Mutations in an antibody Fv directed at EzrA

The target was the septation ring formation regulator EzrA from Canibacter oris, possibly a single domain of it. The site was largely helical, with an acidic stretch alongside hydrophobic patches. All structures and binding effects reported here were computed, and none was measured.

Target sequence: MEKLNEFLQEYDNEALSAELQELQERYTDLRRIERDTVKYSASKRMLSQIRAELDTVAASLQRIERELALRERQAVLV

Starting Fv: VH: EVQLVESGGGLVQPGGSLRLSCAASGFFIKFSYIHWVRQAPGKGLEWVGAIRVRRGITNYADSVKGRFTISADTSKNTAYLQMNSLRAEDTAVYYCARESKAPLVRAFDYWGQGTLVTVSS VL: DIQMTQSPSSLSASVGDRVTITCRASQVINLQLAWYQQKPGKAPKLLIYAASILQSGVPSRFSGSGSGTDFTLTISSLQPEDFATYYCQQGKSYPLTFGQGTKVEIK

Co-folded model of the target and the binder:
Amino acid sequence: MEKLNEFLQEYDNEALSAELQELQERYTDLRRIERDTVKYSASKRMLSQIRAELDTVAASLQRIERELALRERQAVLV
Amino acid sequence: EVQLVESGGGLVQPGGSLRLSCAASGFFIKFSYIHWVRQAPGKGLEWVGAIRVRRGITNYADSVKGRFTISADTSKNTAYLQMNSLRAEDTAVYYCARESKAPLVRAFDYWGQGTLVTVSS
Amino acid sequence: DIQMTQSPSSLSASVGDRVTITCRASQVINLQLAWYQQKPGKAPKLLIYAASILQSGVPSRFSGSGSGTDFTLTISSLQPEDFATYYCQQGKSYPLTFGQGTKVEIK
């Protein structure tokens, strides 16, 4: 976990923001697929897979959002 | 369980064409980057190309540009490698691989078993 | 293009030995370095990503270190199942490139 945070520090804001936008779009698509699966399919295996993907994307979003927020606070103080 | 299964390899003459398939299960290919990596007999690993499936964006090694095309069909959860104008030096085991979900890492966490392509007269 | 150079090309070692393999990139790749193990007739298996993060299910005797251009894979106590070829790979820029491989053999 700490090593993944250090990894993200190697990227500029443009790279992190582009990845953030991609992950946000994936999250929105996965939420739509989740709703459709609940409504039309009821497949427990498919729902479990969708929810695991949602968890992975959410964790990645949180890491990037945290790094960008830290950079914004540091820029204000300097 | 994440799994990738390549198929479509075989013997083909120089100048010929072949299409490889990479059938994925246990994850949604739509939200993945799929890579093709090859290995000539007794040699090391060579990256061939990638597709960012959601966006349809592809990238290729110089050695295959203009001859190979990567595509995906999200309804079949399958990626493809179309190989045209094949040469003897294209002889290799071809792997498809999934890019790690850790953002910006660009490592391959799951690989198929490989399919052999032999280009020979 | 970023060239990846592994050292040594091969080595012989005994079970229980500490084994070190190095990988050098021709350009700065920060922490975008992965290590793979490959046994004959099998697909590569990811061991380490982001230079030092152990992939799930990989034994803790494997470790990675380095940043920038110089990277090391270490096996703290070589086991019989570790005799294989090892590859490094940079993830910084396309084309993604691999080192030429290091074959680890039983002495």

Heavy and light chain residues are prefixed H: and L:, target residues have no prefix, and each chain is numbered sequentially. Each variant was built from and compared with the incumbent, the best design up to that point.

The first variant combined H:Y33→H with H:L104→A. The tyrosine had grazed R26, while the leucine lay against F7, Y11 and E19 and hydrogen-bonded to Y11 through the backbone. With these mutations included, the binder was predicted to underperform the incumbent by far. No reliable pose emerged, though alanine plausibly left a hydrophobic space unfilled.

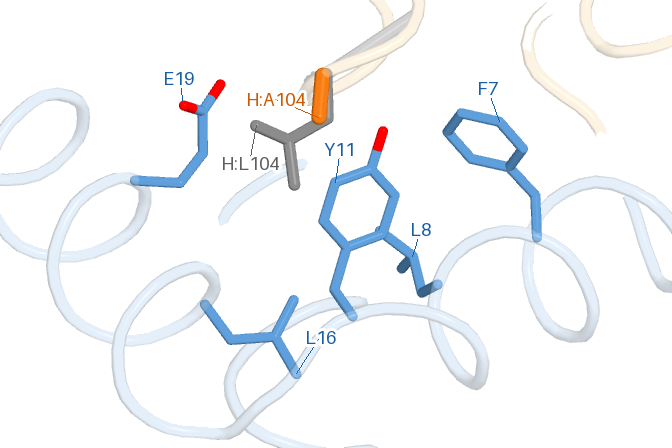
H:L104→A near F7, Y11 and E19, with the old side chain gray, the new one orange and target residues blue. These views use one predicted model apiece and draw its polar contacts as dashes; the text follows the consensus of the predictions, so the two can differ.

L:A50→F and L:S52→N replaced small residues resting on F7 and K3, respectively. Scored against the target, this variant showed a large predicted loss in affinity. It could not be placed with confidence; phenylalanine may have been too bulky beside F7.

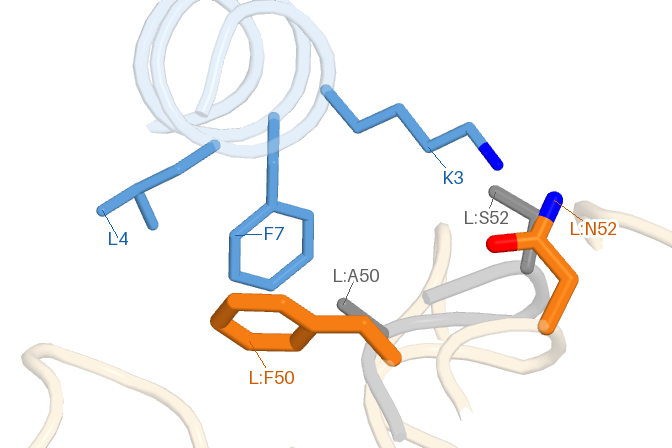
L:A50→F and L:S52→N near K3, L4 and F7.

H:R54→D altered an arginine salt-bridged to E22, E25 and D29, and H:L104→Y altered the leucine beside F7, Y11 and E19. Modelled engagement with the target faded sharply. The pose was uncertain, but aspartate would be expected to repel that acidic cluster.

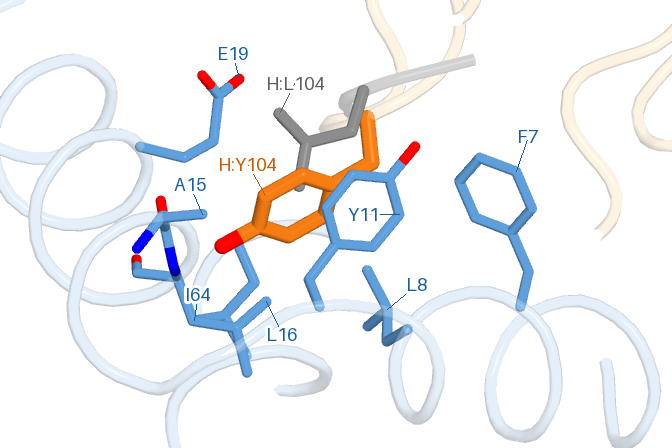
H:L104→Y near F7, Y11 and E19, with the variant laid onto the earlier pose.

H:R52→Y replaced an arginine salt-bridged to E22, and L:Q32→P a glutamine that contacted F7 and hydrogen-bonded to Y11. Benchmarked against the incumbent, the variant ranked higher for predicted binding and succeeded it. The tyrosine lay against E22 and hydrogen-bonded to both E22 and R26, while the proline kept only F7. H:F28 gained contact with E53, including a backbone hydrogen bond, and H:L104 left F7. A neutral hydroxyl may suit adjacent opposite charges better than arginine does.

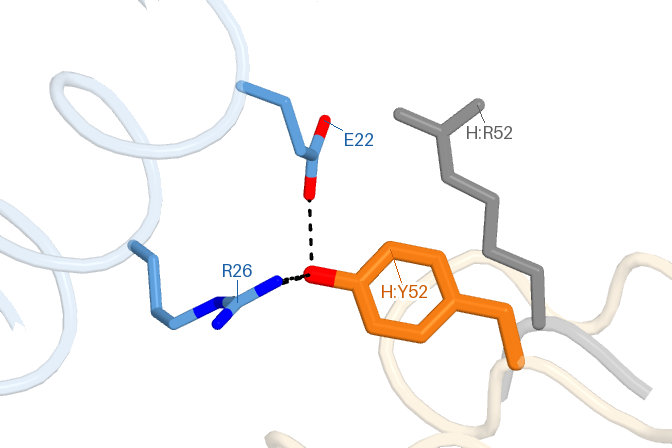
H:R52→Y near E22 and R26.

H:F27→W changed a residue brushing Q49 and E53, and L:I53→L one seated on K3 and L4. The binder carrying both was predicted to underperform the incumbent. Leucine retained its partners and tryptophan only brushed Q49, but H:F28 lost M46 and E53, suggesting that the larger ring disturbed its neighbour.

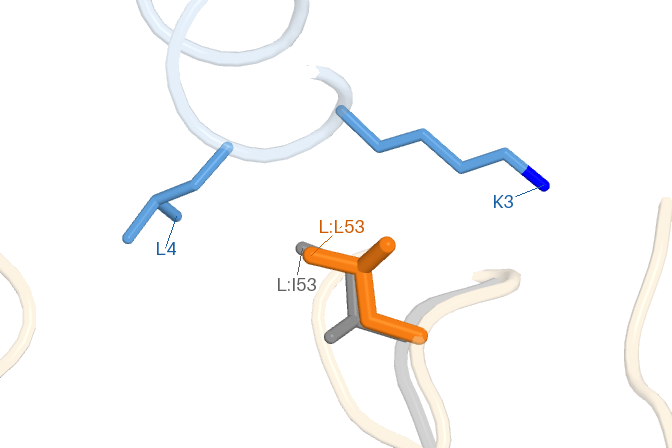
L:I53→L near K3 and L4.

H:F28→M replaced a ring contacting M46, Q49, I50 and E53, while H:Y52→G removed the partner of E22 and R26. The computed result was a loss in affinity. Methionine reached I33 and I50, and glycine made no lasting contact. H:F31 gained E53, but H:R54 moved against the like-charged R26. That repulsion and the missing tyrosine bonds may have contributed.

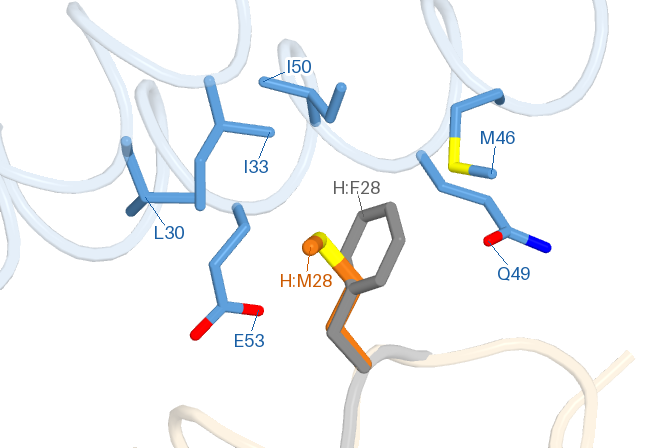
H:F28→M near I33, M46, Q49, I50 and E53.

H:P103→S replaced a proline set against E19, S60 and I64, and L:Y49→W enlarged a framework residue grazing L4. Predicted engagement weakened greatly. Serine hydrogen-bonded to E19 and tryptophan settled on L4, but the pose shifted, and the contacts with S60 and I64 were lost, as was that of H:F28 with E53. Proline's rigidity may have held the loop in place.

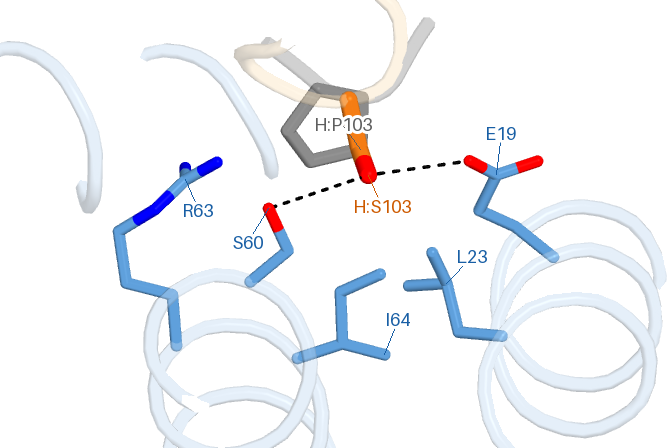
H:P103→S near E19, S60 and I64.

H:F28→L changed the ring beside M46, Q49, I50 and E53, and L:L31→S a leucine touching F7 and E10. The variant ranked above the incumbent for predicted binding, and both mutations were carried forward. H:L28 made only light contacts, whereas L:S31 stayed on F7 and formed side-chain and backbone hydrogen bonds with E10. H:L104 regained F7 but lost its backbone bond to Y11. A hydroxyl probably suited the E10 carboxylate better than leucine had, although neither mutation was tested alone.

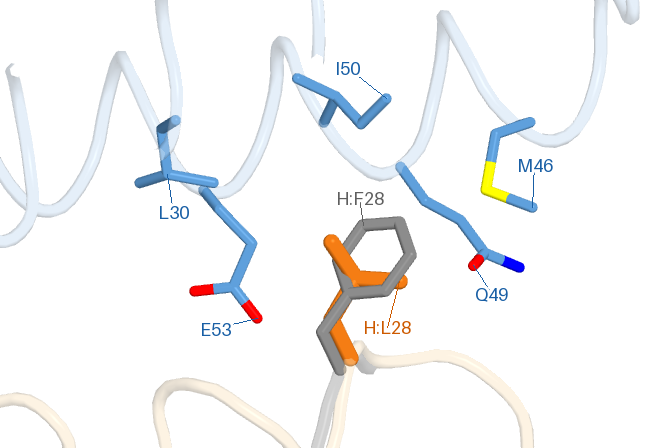
H:F28→L near L30, M46, Q49, I50 and E53.

H:V105→Y enlarged a valine resting on F7, and L:S52→Q a serine with a backbone hydrogen bond to K3. With this pair included, the binder was expected to fall far behind the incumbent. Tyrosine kept F7 and hydrogen-bonded to R63, but both L:Q52 and L:I53 lost K3. The larger residues may have pushed the light chain off this helix.

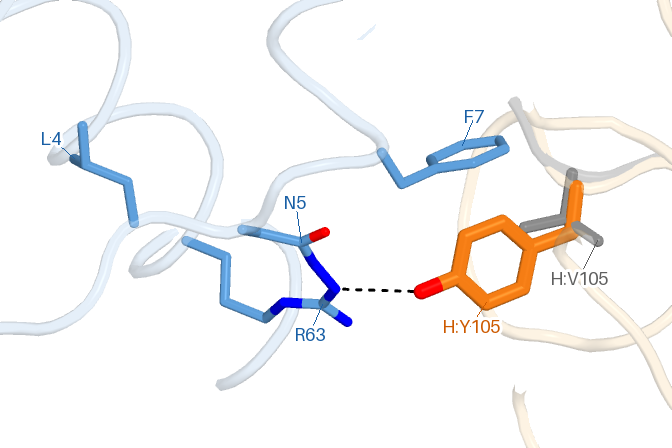
H:V105→Y near L4, F7 and R63.

H:R54→K exchanged the arginine bridging E22, E25 and D29, and L:S31→F the serine bonded to E10. Scoring predicted a large loss in affinity. Lysine kept the salt bridges but packed less against E25. Phenylalanine touched F7 and E10 without hydrogen bonding, a likely part of the cost.

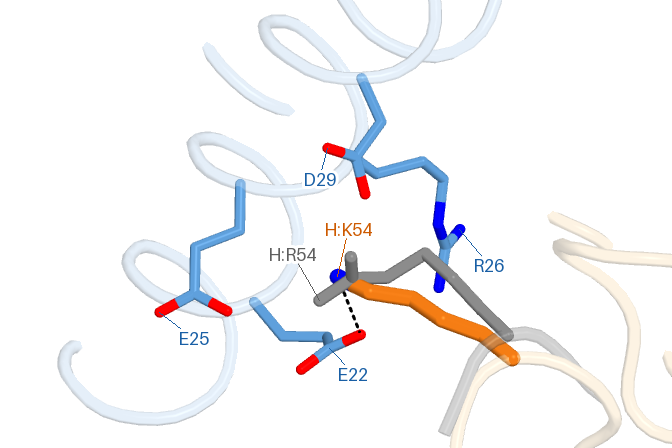
H:R54→K near E22, E25 and D29.

H:F27→Y altered the ring skimming Q49 and E53, and L:I53→Y the isoleucine on K3 and L4. Modelled engagement fell steeply. H:Y27 only skimmed Q49, and L:Y53 lost K3 and scarcely reached L4 and N5. A compact aliphatic side chain apparently fitted there better.

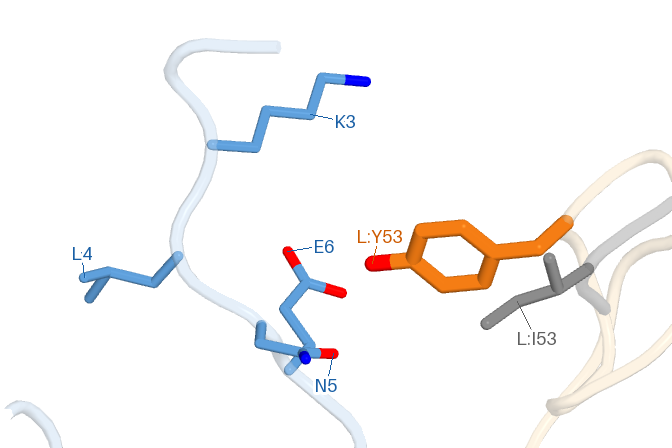
L:I53→Y near K3, L4 and N5.

H:Y52→A truncated the tyrosine bonded to E22 and R26, and H:V105→P replaced the valine on F7. Against the incumbent, the variant ranked far lower for predicted binding. No dependable pose was obtained, but alanine cannot make the tyrosine's bonds, and proline may have distorted its loop.

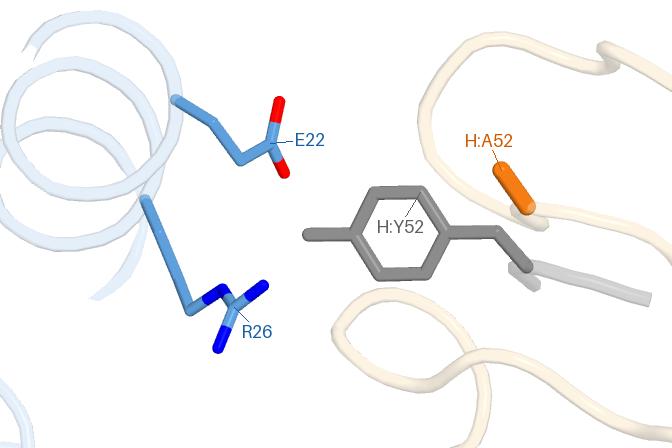
H:Y52→A near E22 and R26.

H:R54→K, at the E22, E25 and D29 cluster, was next paired with L:N30→D, at an asparagine touching E10. With both present, the binder was predicted to trail the incumbent. Lysine again kept the salt bridges, while aspartate put a negative charge beside E10. Repulsion was a plausible cause, though lysine may also have been a poorer fit than arginine.

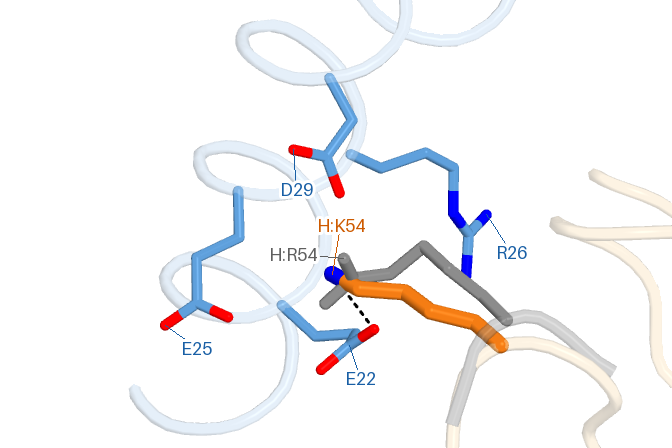
H:R54→K beside E22, E25 and D29.

H:Y52→S and L:S31→D changed the hydrogen-bond partners of E22 and R26, and of E10, respectively. The variant showed a large computed loss in affinity. H:S52 held no stable contact, and L:D31 bonded to the distant S43 in a new pose. H:R55 lost its bridge to E25, and H:L104 left F7. Serine was probably too short, and aspartate poorly matched to E10.

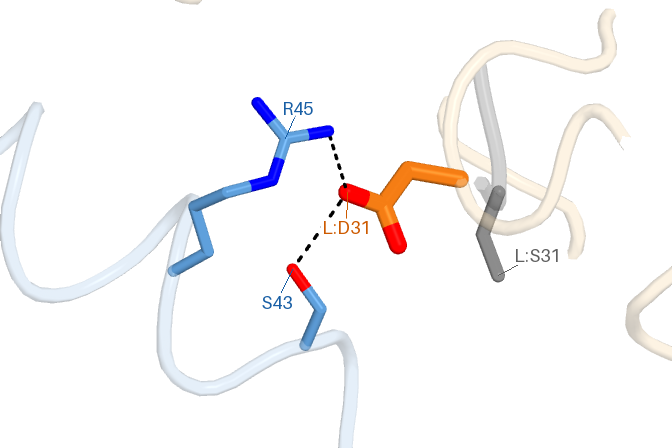
L:S31→D near S43 and R45, with the old binder laid onto the new pose.

H:Y52→E replaced the tyrosine at E22 and R26, and H:L104→N the leucine on F7, Y11 and E19. Predicted engagement dropped markedly. The binder sat differently, with glutamate finding no steady partner and asparagine bonding to Q49. Repulsion from E22 and lost hydrophobic contact could both have contributed.

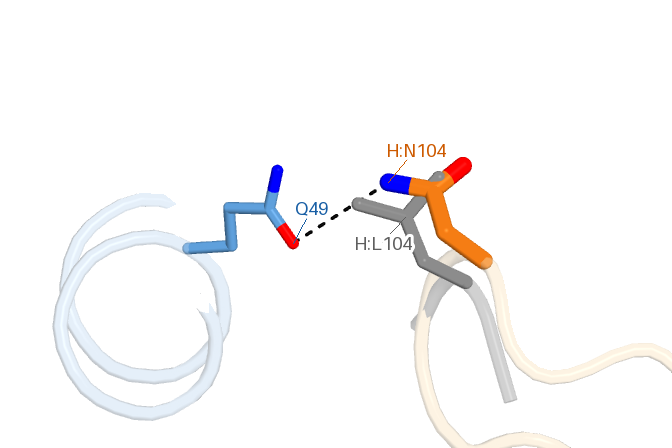
H:L104→N near Q49, with the old binder laid onto the new pose.

H:E99→Q neutralised a residue with no persistent target contact, and L:P32→Q restored the original glutamine where proline touched F7. The variant outranked the incumbent for predicted binding and was retained. L:Q32 kept F7 and recovered the hydrogen bond to Y11, while H:Q99 remained out of contact. H:G26 gained a backbone bond to Q49, H:A102 reached L4 and H:P103 reached L8. H:P103 left E19, and H:L104 and L:S31 left F7. The restored bond may have helped, as may removing a negative charge near an acidic target.

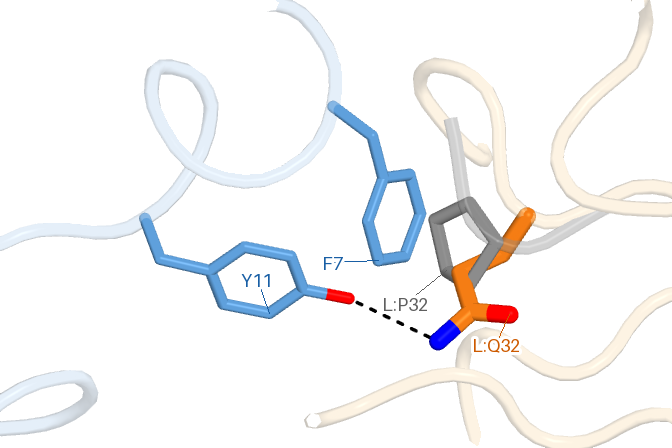
L:P32→Q near F7 and Y11.

This last variant was the best overall, with a confidently modelled interface and far better predicted binding than the start. It differed from the starting Fv by H:F28→L, H:R52→Y, H:E99→Q and L:L31→S.

Final Fv: VH: EVQLVESGGGLVQPGGSLRLSCAASGFLIKFSYIHWVRQAPGKGLEWVGAIYVRRGITNYADSVKGRFTISADTSKNTAYLQMNSLRAEDTAVYYCARQSKAPLVRAFDYWGQGTLVTVSS VL: DIQMTQSPSSLSASVGDRVTITCRASQVINSQLAWYQQKPGKAPKLLIYAASILQSGVPSRFSGSGSGTDFTLTISSLQPEDFATYYCQQGKSYPLTFGQGTKVEIK

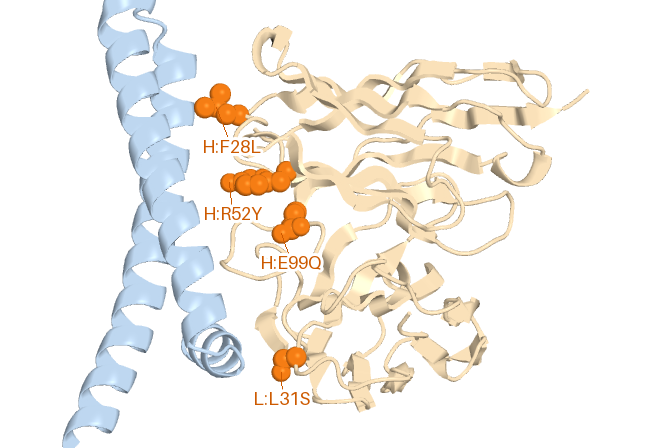
The final complex, with the target pale blue, the binder pale orange and side chains differing from the start as orange spheres.

Because mutations came in pairs, preferences at single positions remained inferences. At the acidic stretch, the predictions favored arginines at H:54 and H:55 facing E22, E25 and D29, with tyrosine at H:52 spanning E22 and R26. They favored neutral hydrogen-bond donors opposite E10 and Y11, namely L:S31 and L:Q32. Compact nonpolar residues suited the remaining contacts: H:P103 at L8, S60 and I64, H:L104 at Y11 and E19, H:V105 and L:A50 at F7, and L:I53 at K3 and L4. H:F31 against L30 and I33 and the H:K101 salt bridge to E53 also carried the interface but were never varied. The predictions disfavored variants that put acidic residues near E10 or the E22 cluster, shortened H:Y52, replaced H:P103 or H:L104, or added bulk against K3, L4 and F7.